Target: DUF6990 domain-containing protein from Micrococcales

Target sequence: MTQPDVIETVRGLGWSVHRVAGGPECRFTLLDRMLTITPRVRTGSVQTLRLNPGVGTAAFDRAYDAVSGDRDRVTHPFLHDFGDTGTIRTDRLSEGDVRSACARILDWAAAQDLDQEVRRLSEAPTDSPGNLPVMHLAALALTGQLDRLREYAASFARGDRLGFVPYIDRGHLERAISHAMPRAADERDAPVA

Starting minibinder: MNPDEPVTFEVEGVKYMALPAGNDDDDNVYDIVDLDGQPYIQYQVKVKSLEDLVKHPEEYIKR

In silico complex, binder last:
Amino acid sequence: MTQPDVIETVRGLGWSVHRVAGGPECRFTLLDRMLTITPRVRTGSVQTLRLNPGVGTAAFDRAYDAVSGDRDRVTHPFLHDFGDTGTIRTDRLSEGDVRSACARILDWAAAQDLDQEVRRLSEAPTDSPGNLPVMHLAALALTGQLDRLREYAASFARGDRLGFVPYIDRGHLERAISHAMPRAADERDAPVA
Amino acid sequence: MNPDEPVTFEVEGVKYMALPAGNDDDDNVYDIVDLDGQPYIQYQVKVKSLEDLVKHPEEYIKR
């Protein structure tokens, strides 16, 4: 099987296929969980399939999009397994192998404690590298940690960036604060039309 | 040498993994993941060689 063959098998299993900057990304919704895979097929003495599974939530995706204001992706998985869960080594890759690997990925994604992973993100250092600062702010916004976000914004206003990477600015903090605020209770009591 | 084995490297104390990701046996294409933070993935990074990636990772890693 080639990578296009794998992608068609994955599509046949109910995954949607999206083109991203790195090529095809396959997505699947399992209840509140948003799964991603990025199939890679290499042929050598054996065939190696790597699916590189990731999992997140629609709620985290919305928080991430709100904070960033400038999207790179439709989904933002915050937990991955780059090990054996999504990996097959075989002499001849089959559709059955792909189906089996996708089943293992669904089981893996269902077993993750995503609330614990969001808590870990909310505890990340403010001087973290890469994409972790945006994920940190998204986790704080998602969990309504308004006091901490306001402390960050006050610190920026005084000229102390807390070690945040340069791409994080006051706009990120203000959008995180706005997302963290609850809706007014009056909208729940609105007259039924 | 095993071309299917991931390779770990560091940039300024942060650990990364290069996952072999080239289609049709393209040996110089990797998915690069951040191991110490939450996964920040650069897909399908074309490198001059694996040695050049490990030796000069700052030319390939977006931060």
């Amino acid at each position: 099987m080639t990578q296009p063959d794998v992608i068609e098998t994955v599509r046949g299993l109910g995954w949607s296929v999206h083109r991203v900057a790195g090529g095809p990304e396959c997505r699947f919704t399992l209840l509140d969980r948003m799964l991603t895979i990025t199939p890679r097929v290499r042929t050598g003495s054996v065939q190696t399939l790597r699916l590189n599974p990731g999992v997140g939530t629609a709620a985290f995706d919305r928080a991430y999009d709100a904070v960033s204001g400038d999207r790179d992706r439709v989904t933002h998985p915050f937990l991955h397994d780059f090990g054996d869960t999504g990996t097959i080594r075989t002499d001849r890759l089959s559709e059955g192998d792909v189906r089996s690997a996708c089943a293992r990925i669904l089981d893996w994604a269902a077993a993750q404690d995503l609330d614990q992973e969001v808590r870990r993100l909310s505890e990340a250092p403010t001087d973290s590298p890469g994409n972790l600062p945006v994920m940190h702010l998204a986790a704080l916004a998602l969990t309504g940690q308004l006091d901490r976000l306001r402390e960050y914004a006050a610190s920026f206003a005084r000229g102390d960036r807390l070690g945040f990477v340069p791409y994080i600015d006051r706009g990120h903090l203000e959008r995180a604060i706005s997302h963290a605020m609850p809706r007014a209770a009056d909208e729940r009591d609105a007259p039924v039309a | 040498m095993n071309p299917d084995e991931p390779v770990t490297f560091e940039v300024e104390g942060v650990k990364y993994m290069a996952l072999p990701a080239g289609n049709d046996d393209d040996d110089n294409v990797y998915d690069i993941v951040d191991l110490d933070g939450q996964p920040y993935i650069q897909y399908q990074v074309k490198v001059k060689s694996l040695e050049d990636l490990v030796k000069h990772p700052e030319e390939y890693i977006k931060r």

Nothing here was measured: every structure and every effect on binding is a computed prediction.

## Mutant 1: L19->K

Binder L19, on strand 2, rests against target F82. What happens when it becomes lysine?

Result: The mutant ranks worse than the starting design, which remains the running best. No reliable pose emerges, but a charged side chain is probably a poorer partner than leucine for an aromatic ring.

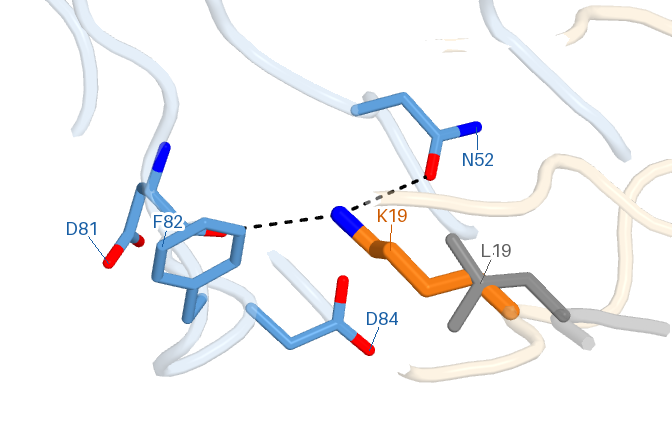
L19->K near target N52, D81, F82 and D84, with the old side chain gray, the new one orange and target residues blue. These views use one predicted model apiece and draw its polar contacts as dashes; the text goes by what most predictions agree on, which may be fewer bonds.

## Mutant 2: D27->H

The binder's loop residue D27 forms a salt bridge with target R42. How does histidine fare here?

Result: Predicted binding is about the same, and the substitution is not kept. H27 hydrogen-bonds to R42, while binder E5 gains a salt bridge with target R89 and binder G22 loses its backbone hydrogen bond to R42. The gains may offset the losses.

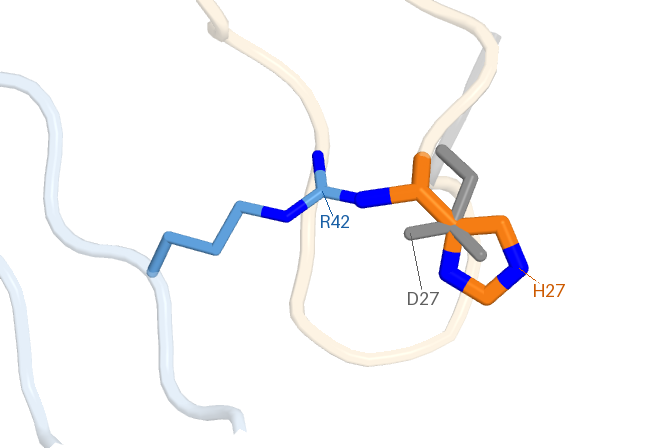
D27->H beside target R42.

## Mutant 3: V14->A/D31->A

Binder V14, on strand 2, touches target P129, and binder D31, on strand 3, makes a salt bridge with target R40. What does alanine at both positions do?

Result: The pair is predicted to diminish binding, and the binder cannot be placed with confidence. A smaller nonpolar surface, the missing charge or both could be responsible.

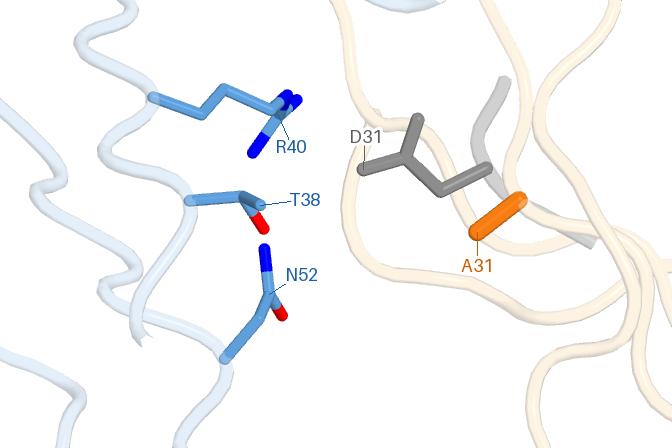
D31->A with target T38, R40 and N52.

## Mutant 4: Y43->N

Y43, in a binder loop, lies against target G22 and T38. What follows from trading its ring for a small amide?

Result: The ranking hardly moves, so tyrosine stays. N43 only grazes target G22, T38 and R40, the pose shifts, and binder P39 meets target L132. The ring appears dispensable.

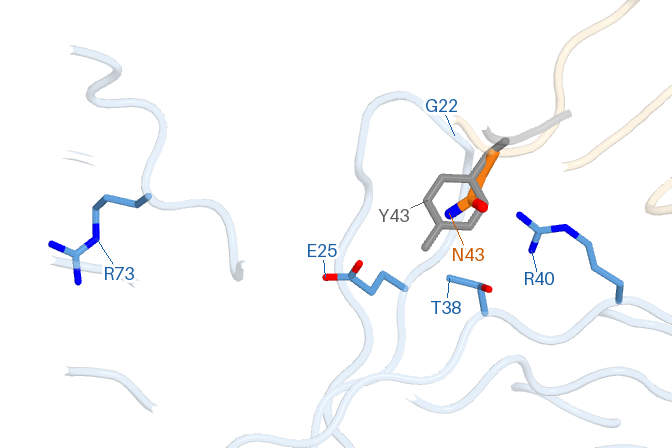
Y43->N among target G22, E25, T38, R40 and R73.

## Mutant 5: P20->T

Binder P20, on strand 2, sits against target R42. How does threonine compare?

Result: It ranks worse and yields no dependable pose. Proline restricts the backbone, so it may help orient the following loop toward the target.

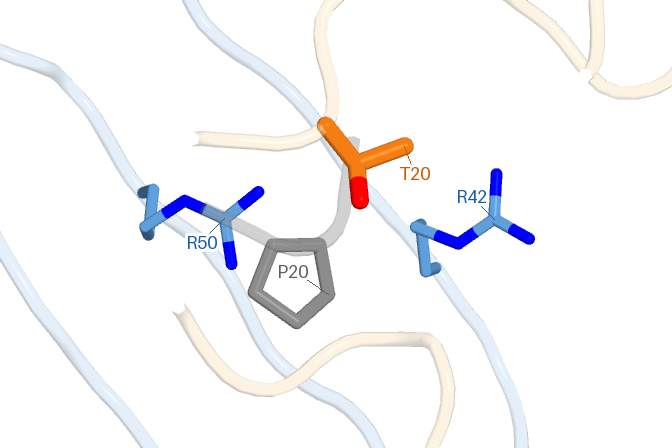
P20->T near target R42 and R50.

## Mutant 6: D4->T/D27->F

Binder loop residues D4 and D27 both form salt bridges with target R42, and D4 also has a backbone hydrogen bond to target R50. What if both become uncharged?

Result: Predicted binding diminishes, and the pose is uncertain. Since histidine is tolerated at 27, the cause may be the loss of D4, the loss of both charges, or phenylalanine's inability to supply a similar hydrogen bond.

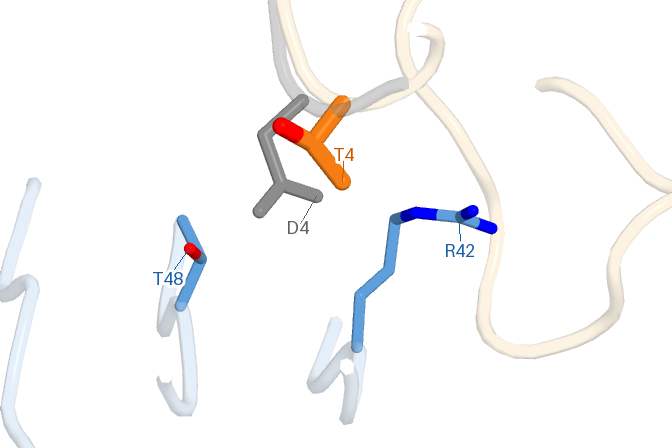
D4->T laid onto the earlier design's pose, with target R42 and T48.

## Mutant 7: V33->S

On strand 3, binder V33 contacts target F82. What is the effect of a small polar residue?

Result: Serine is predicted to diminish binding, leaving no trustworthy pose. As with binder L19, the likely explanation is that F82 favors nonpolar neighbors.

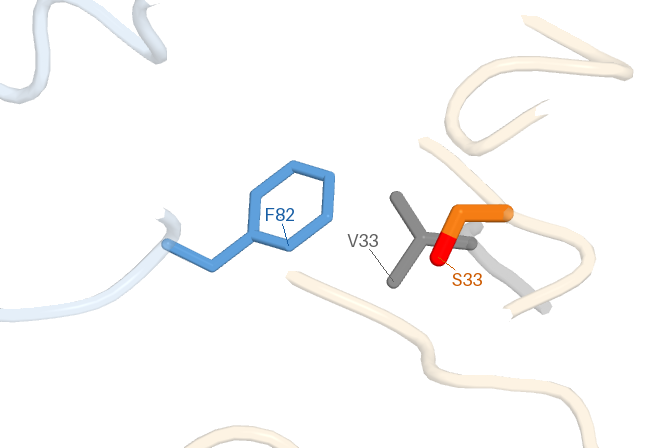
V33->S beside target F82.

## Mutant 8: N23->W/I41->D

Binder loop residue N23 touches target Q3. Binder I41, on strand 4, lies against target H80 and F82 and has a backbone hydrogen bond to target R73. How do tryptophan and aspartate fare?

Result: Together they rank worse, with the placement unresolved. Tryptophan might crowd the loop, or aspartate might put charge against F82; the two effects cannot be separated.

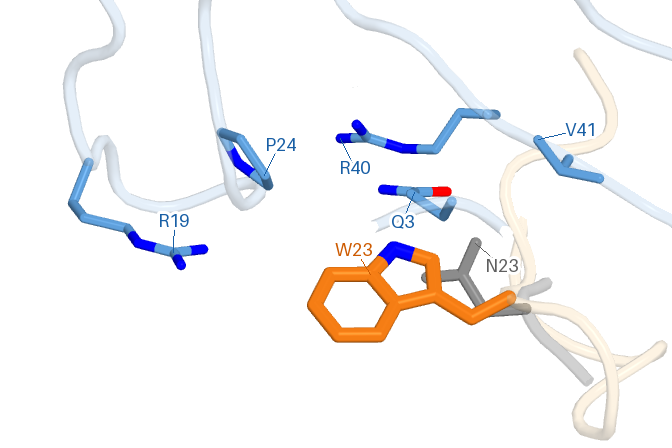
N23->W with target Q3, R19, P24, R40 and V41.

## Mutant 9: D25->S/D31->E

Binder loop residue D25 touches target T43 and hydrogen-bonds to its backbone, while binder D31 pairs with target R40. What comes of shortening the first and lengthening the second?

Result: The mutant ranks worse and has no convincing pose. Glutamate keeps the charge but may not fit the salt bridge's geometry, and serine may fail to reach T43.

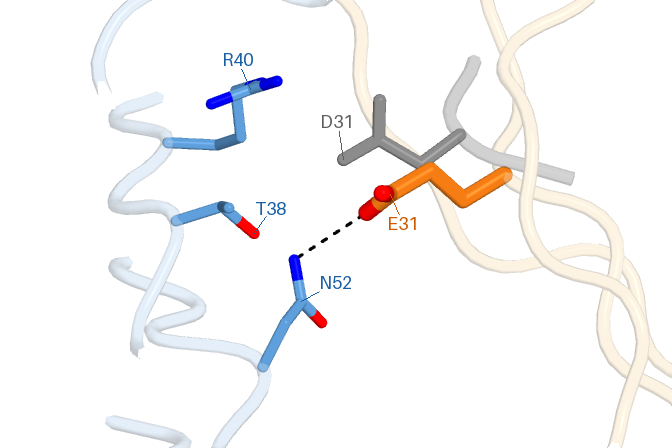
D31->E near target T38, R40 and N52.

## Mutant 10: Y43->D

What happens if an acid replaces binder Y43, the ring lying on target G22 and T38?

Result: Predicted binding is essentially unchanged, and the running best stands. D43 makes no lasting target contact. In a shifted pose, binder A21 and N23 gain backbone hydrogen bonds to target R40 and R42 respectively, and R42 gains packing from binder D4 while losing that from P20. Again, position 43 seems permissive.

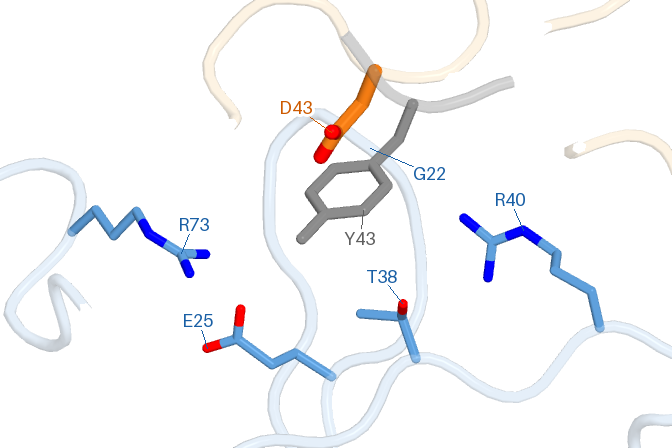
Y43->D among target G22, E25, T38, R40 and R73.

## Mutant 11: G22->E

Binder loop residue G22 makes a backbone hydrogen bond to target R42. What does glutamate do so near this arginine?

Result: It is predicted to diminish binding, and no clear pose is found. Despite the complementary charge, the loop may need glycine's small size or backbone freedom.

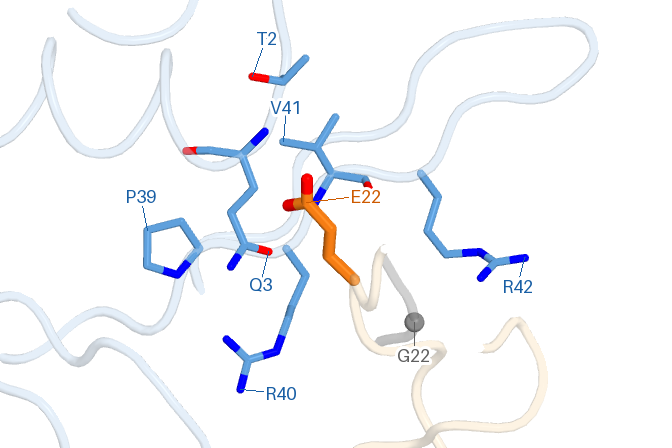
G22->E laid onto the earlier design's pose, with target T2, Q3 and P39 through R42.

## Mutant 12: D24->G

Binder D24, in the same loop, has no consistent contact with the target. What does removing its side chain do?

Result: The mutant ranks far better and becomes the running best. G24 forms backbone-to-backbone hydrogen bonds with target V41 and T43, and binder E5 gains a salt bridge with target R89. Glycine probably lets the loop take a shape that matches the target's strand.

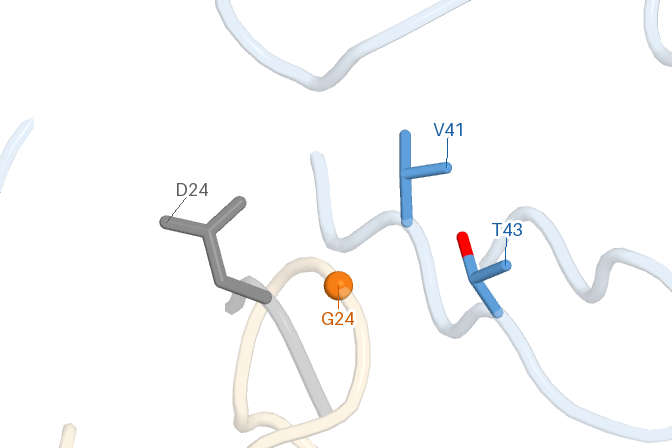
D24->G with target V41 and T43.

## Mutant 13: G24->K/D25->E

Binder G24 bonds to the backbone of target V41 and T43, while binder D25 now only brushes target R42 and T43. How do two long, charged side chains fare?

Result: They are predicted to diminish binding sharply, with no reliable pose. Losing glycine's flexibility is a plausible cause, though E25 may contribute.

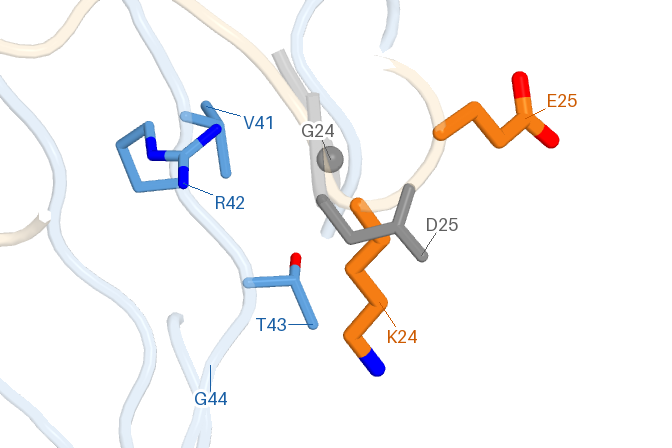
G24->K/D25->E laid onto the earlier design's pose, with target V41, R42, T43 and G44.

## Mutant 14: E12->D/G37->A

In the binder's loops, E12 has no stable target contact and G37 lightly touches target L132. What follows from shortening the acid and adding a methyl group to the glycine?

Result: The pair ranks far worse. D12 still lacks a steady partner, A37 meets target N131, and the pose shifts. Binder D4 and P39 gain backbone hydrogen bonds to target R89 and H80 respectively, and binder D31 packs against target R40. However, binder G22 loses its bond to target R42, and binder N23 loses target Q3 and V41. Loosening that loop may outweigh the gains, but the contacts do not reveal which substitution is responsible.

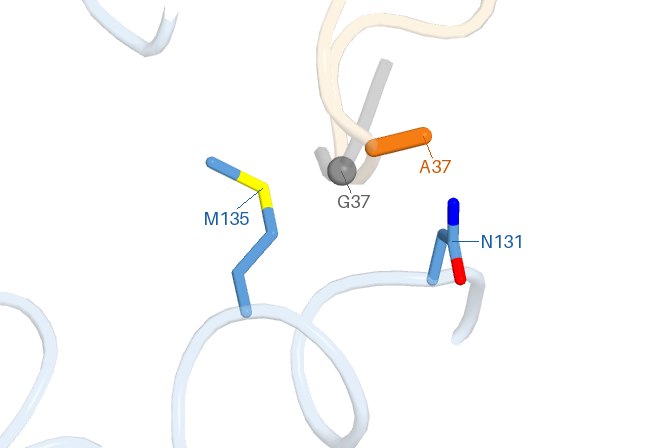
G37->A near target N131 and M135, with the old binder laid onto the new pose.

## Mutant 15: D25->E/D31->E

Binder D25 skims target R42 and T43, and binder D31 forms a salt bridge with target R40. What if both acids grow by one carbon?

Result: Predicted binding diminishes greatly, and the pose is undetermined. Charge is preserved, so side-chain length probably matters at one or both positions.

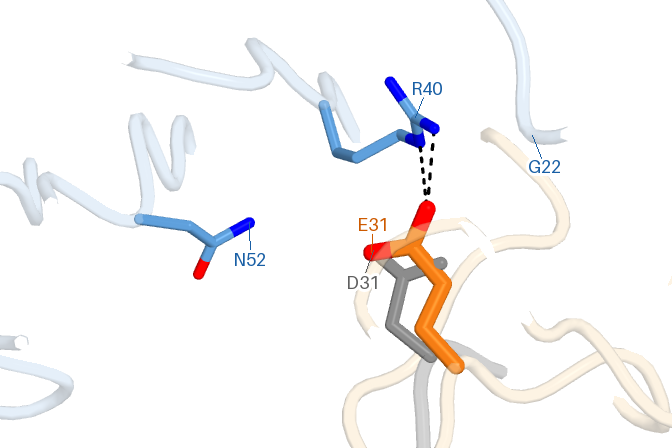
D31->E with target G22, R40 and N52.

## Mutant 16: L19->T/P20->E

On binder strand 2, L19 contacts target F82 and P20 contacts target R42. How does a more polar pair compare?

Result: It ranks far worse, without a credible pose. Reduced packing and a looser backbone are plausible causes, consistent with the single substitutions at these positions.

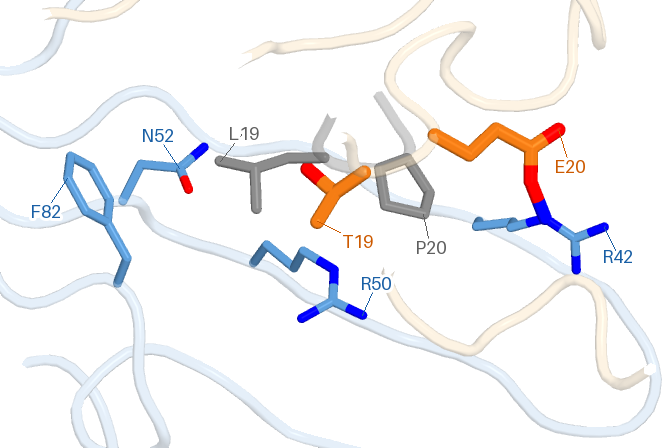
L19->T/P20->E near target R42, R50, N52 and F82.

## Mutant 17: G37->A/P39->D

Binder G37 grazes target L132, and binder P39, on strand 4, rests on target M135. What do alanine and aspartate do together?

Result: They are predicted to boost binding greatly, giving a new running best. A37 nestles against target N131 and L132, and D39 hydrogen-bonds to N131. Binder D34 bonds to the N131 backbone, and binder V14 and M17 gain contacts with target G130 and F82 respectively. Target R42 loses its contacts with binder P20, G22 and D26.

A closer fit around N131 probably outweighs those losses. Neither substitution is tested alone, and G37->A also appears in mutant 14, so the credit belongs to the pair.

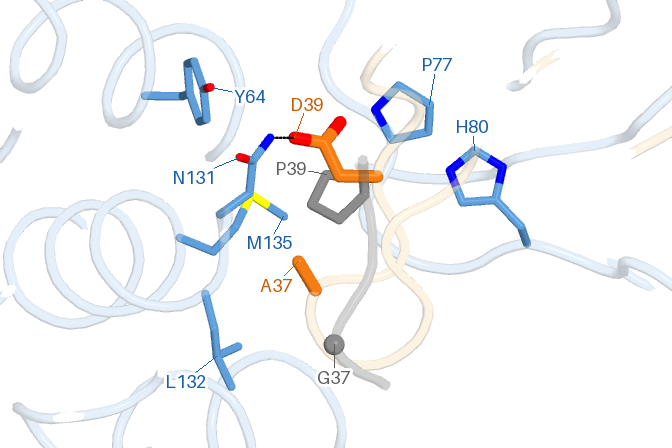
G37->A/P39->D among target Y64, P77, H80, N131, L132 and M135.

## The overall best

The best design carries D24->G/G37->A/P39->D and ranks far better than the start, with a confidently predicted interface.

Final sequence: MNPDEPVTFEVEGVKYMALPAGNGDDDNVYDIVDLDAQDYIQYQVKVKSLEDLVKHPEEYIKR

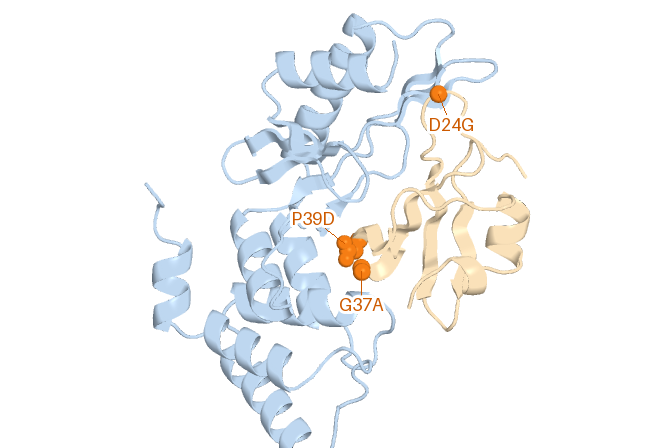
The final complex, with the target pale blue, the binder pale orange and side chains that differ from the start as orange spheres.

## What this target wants from a binder

The predictions favor acids facing the target's arginines: binder D4 and D27 at R42, D31 at R40, and E5 at R89. Along target V41 to T43, they favor backbone pairing through a glycine at binder position 24, the only substitution that improves the ranking on its own.

Target F82 is best matched by nonpolar side chains, supplied by binder M17, L19, V33, L35 and the ring of Y40. Around target N131 and L132, the favored combination is a small nonpolar residue at binder position 37 and a hydrogen-bonding aspartate at 39.

The predictions argue against polar replacements for binder L19 or V33 and against replacing binder P20 or G22, although those two are tested only before their R42 contacts disappear. Changing binder D25 or D31, even to glutamate, also looks risky, on evidence from paired substitutions alone. Binder position 43 tolerates smaller polar residues, and position 27 tolerates histidine.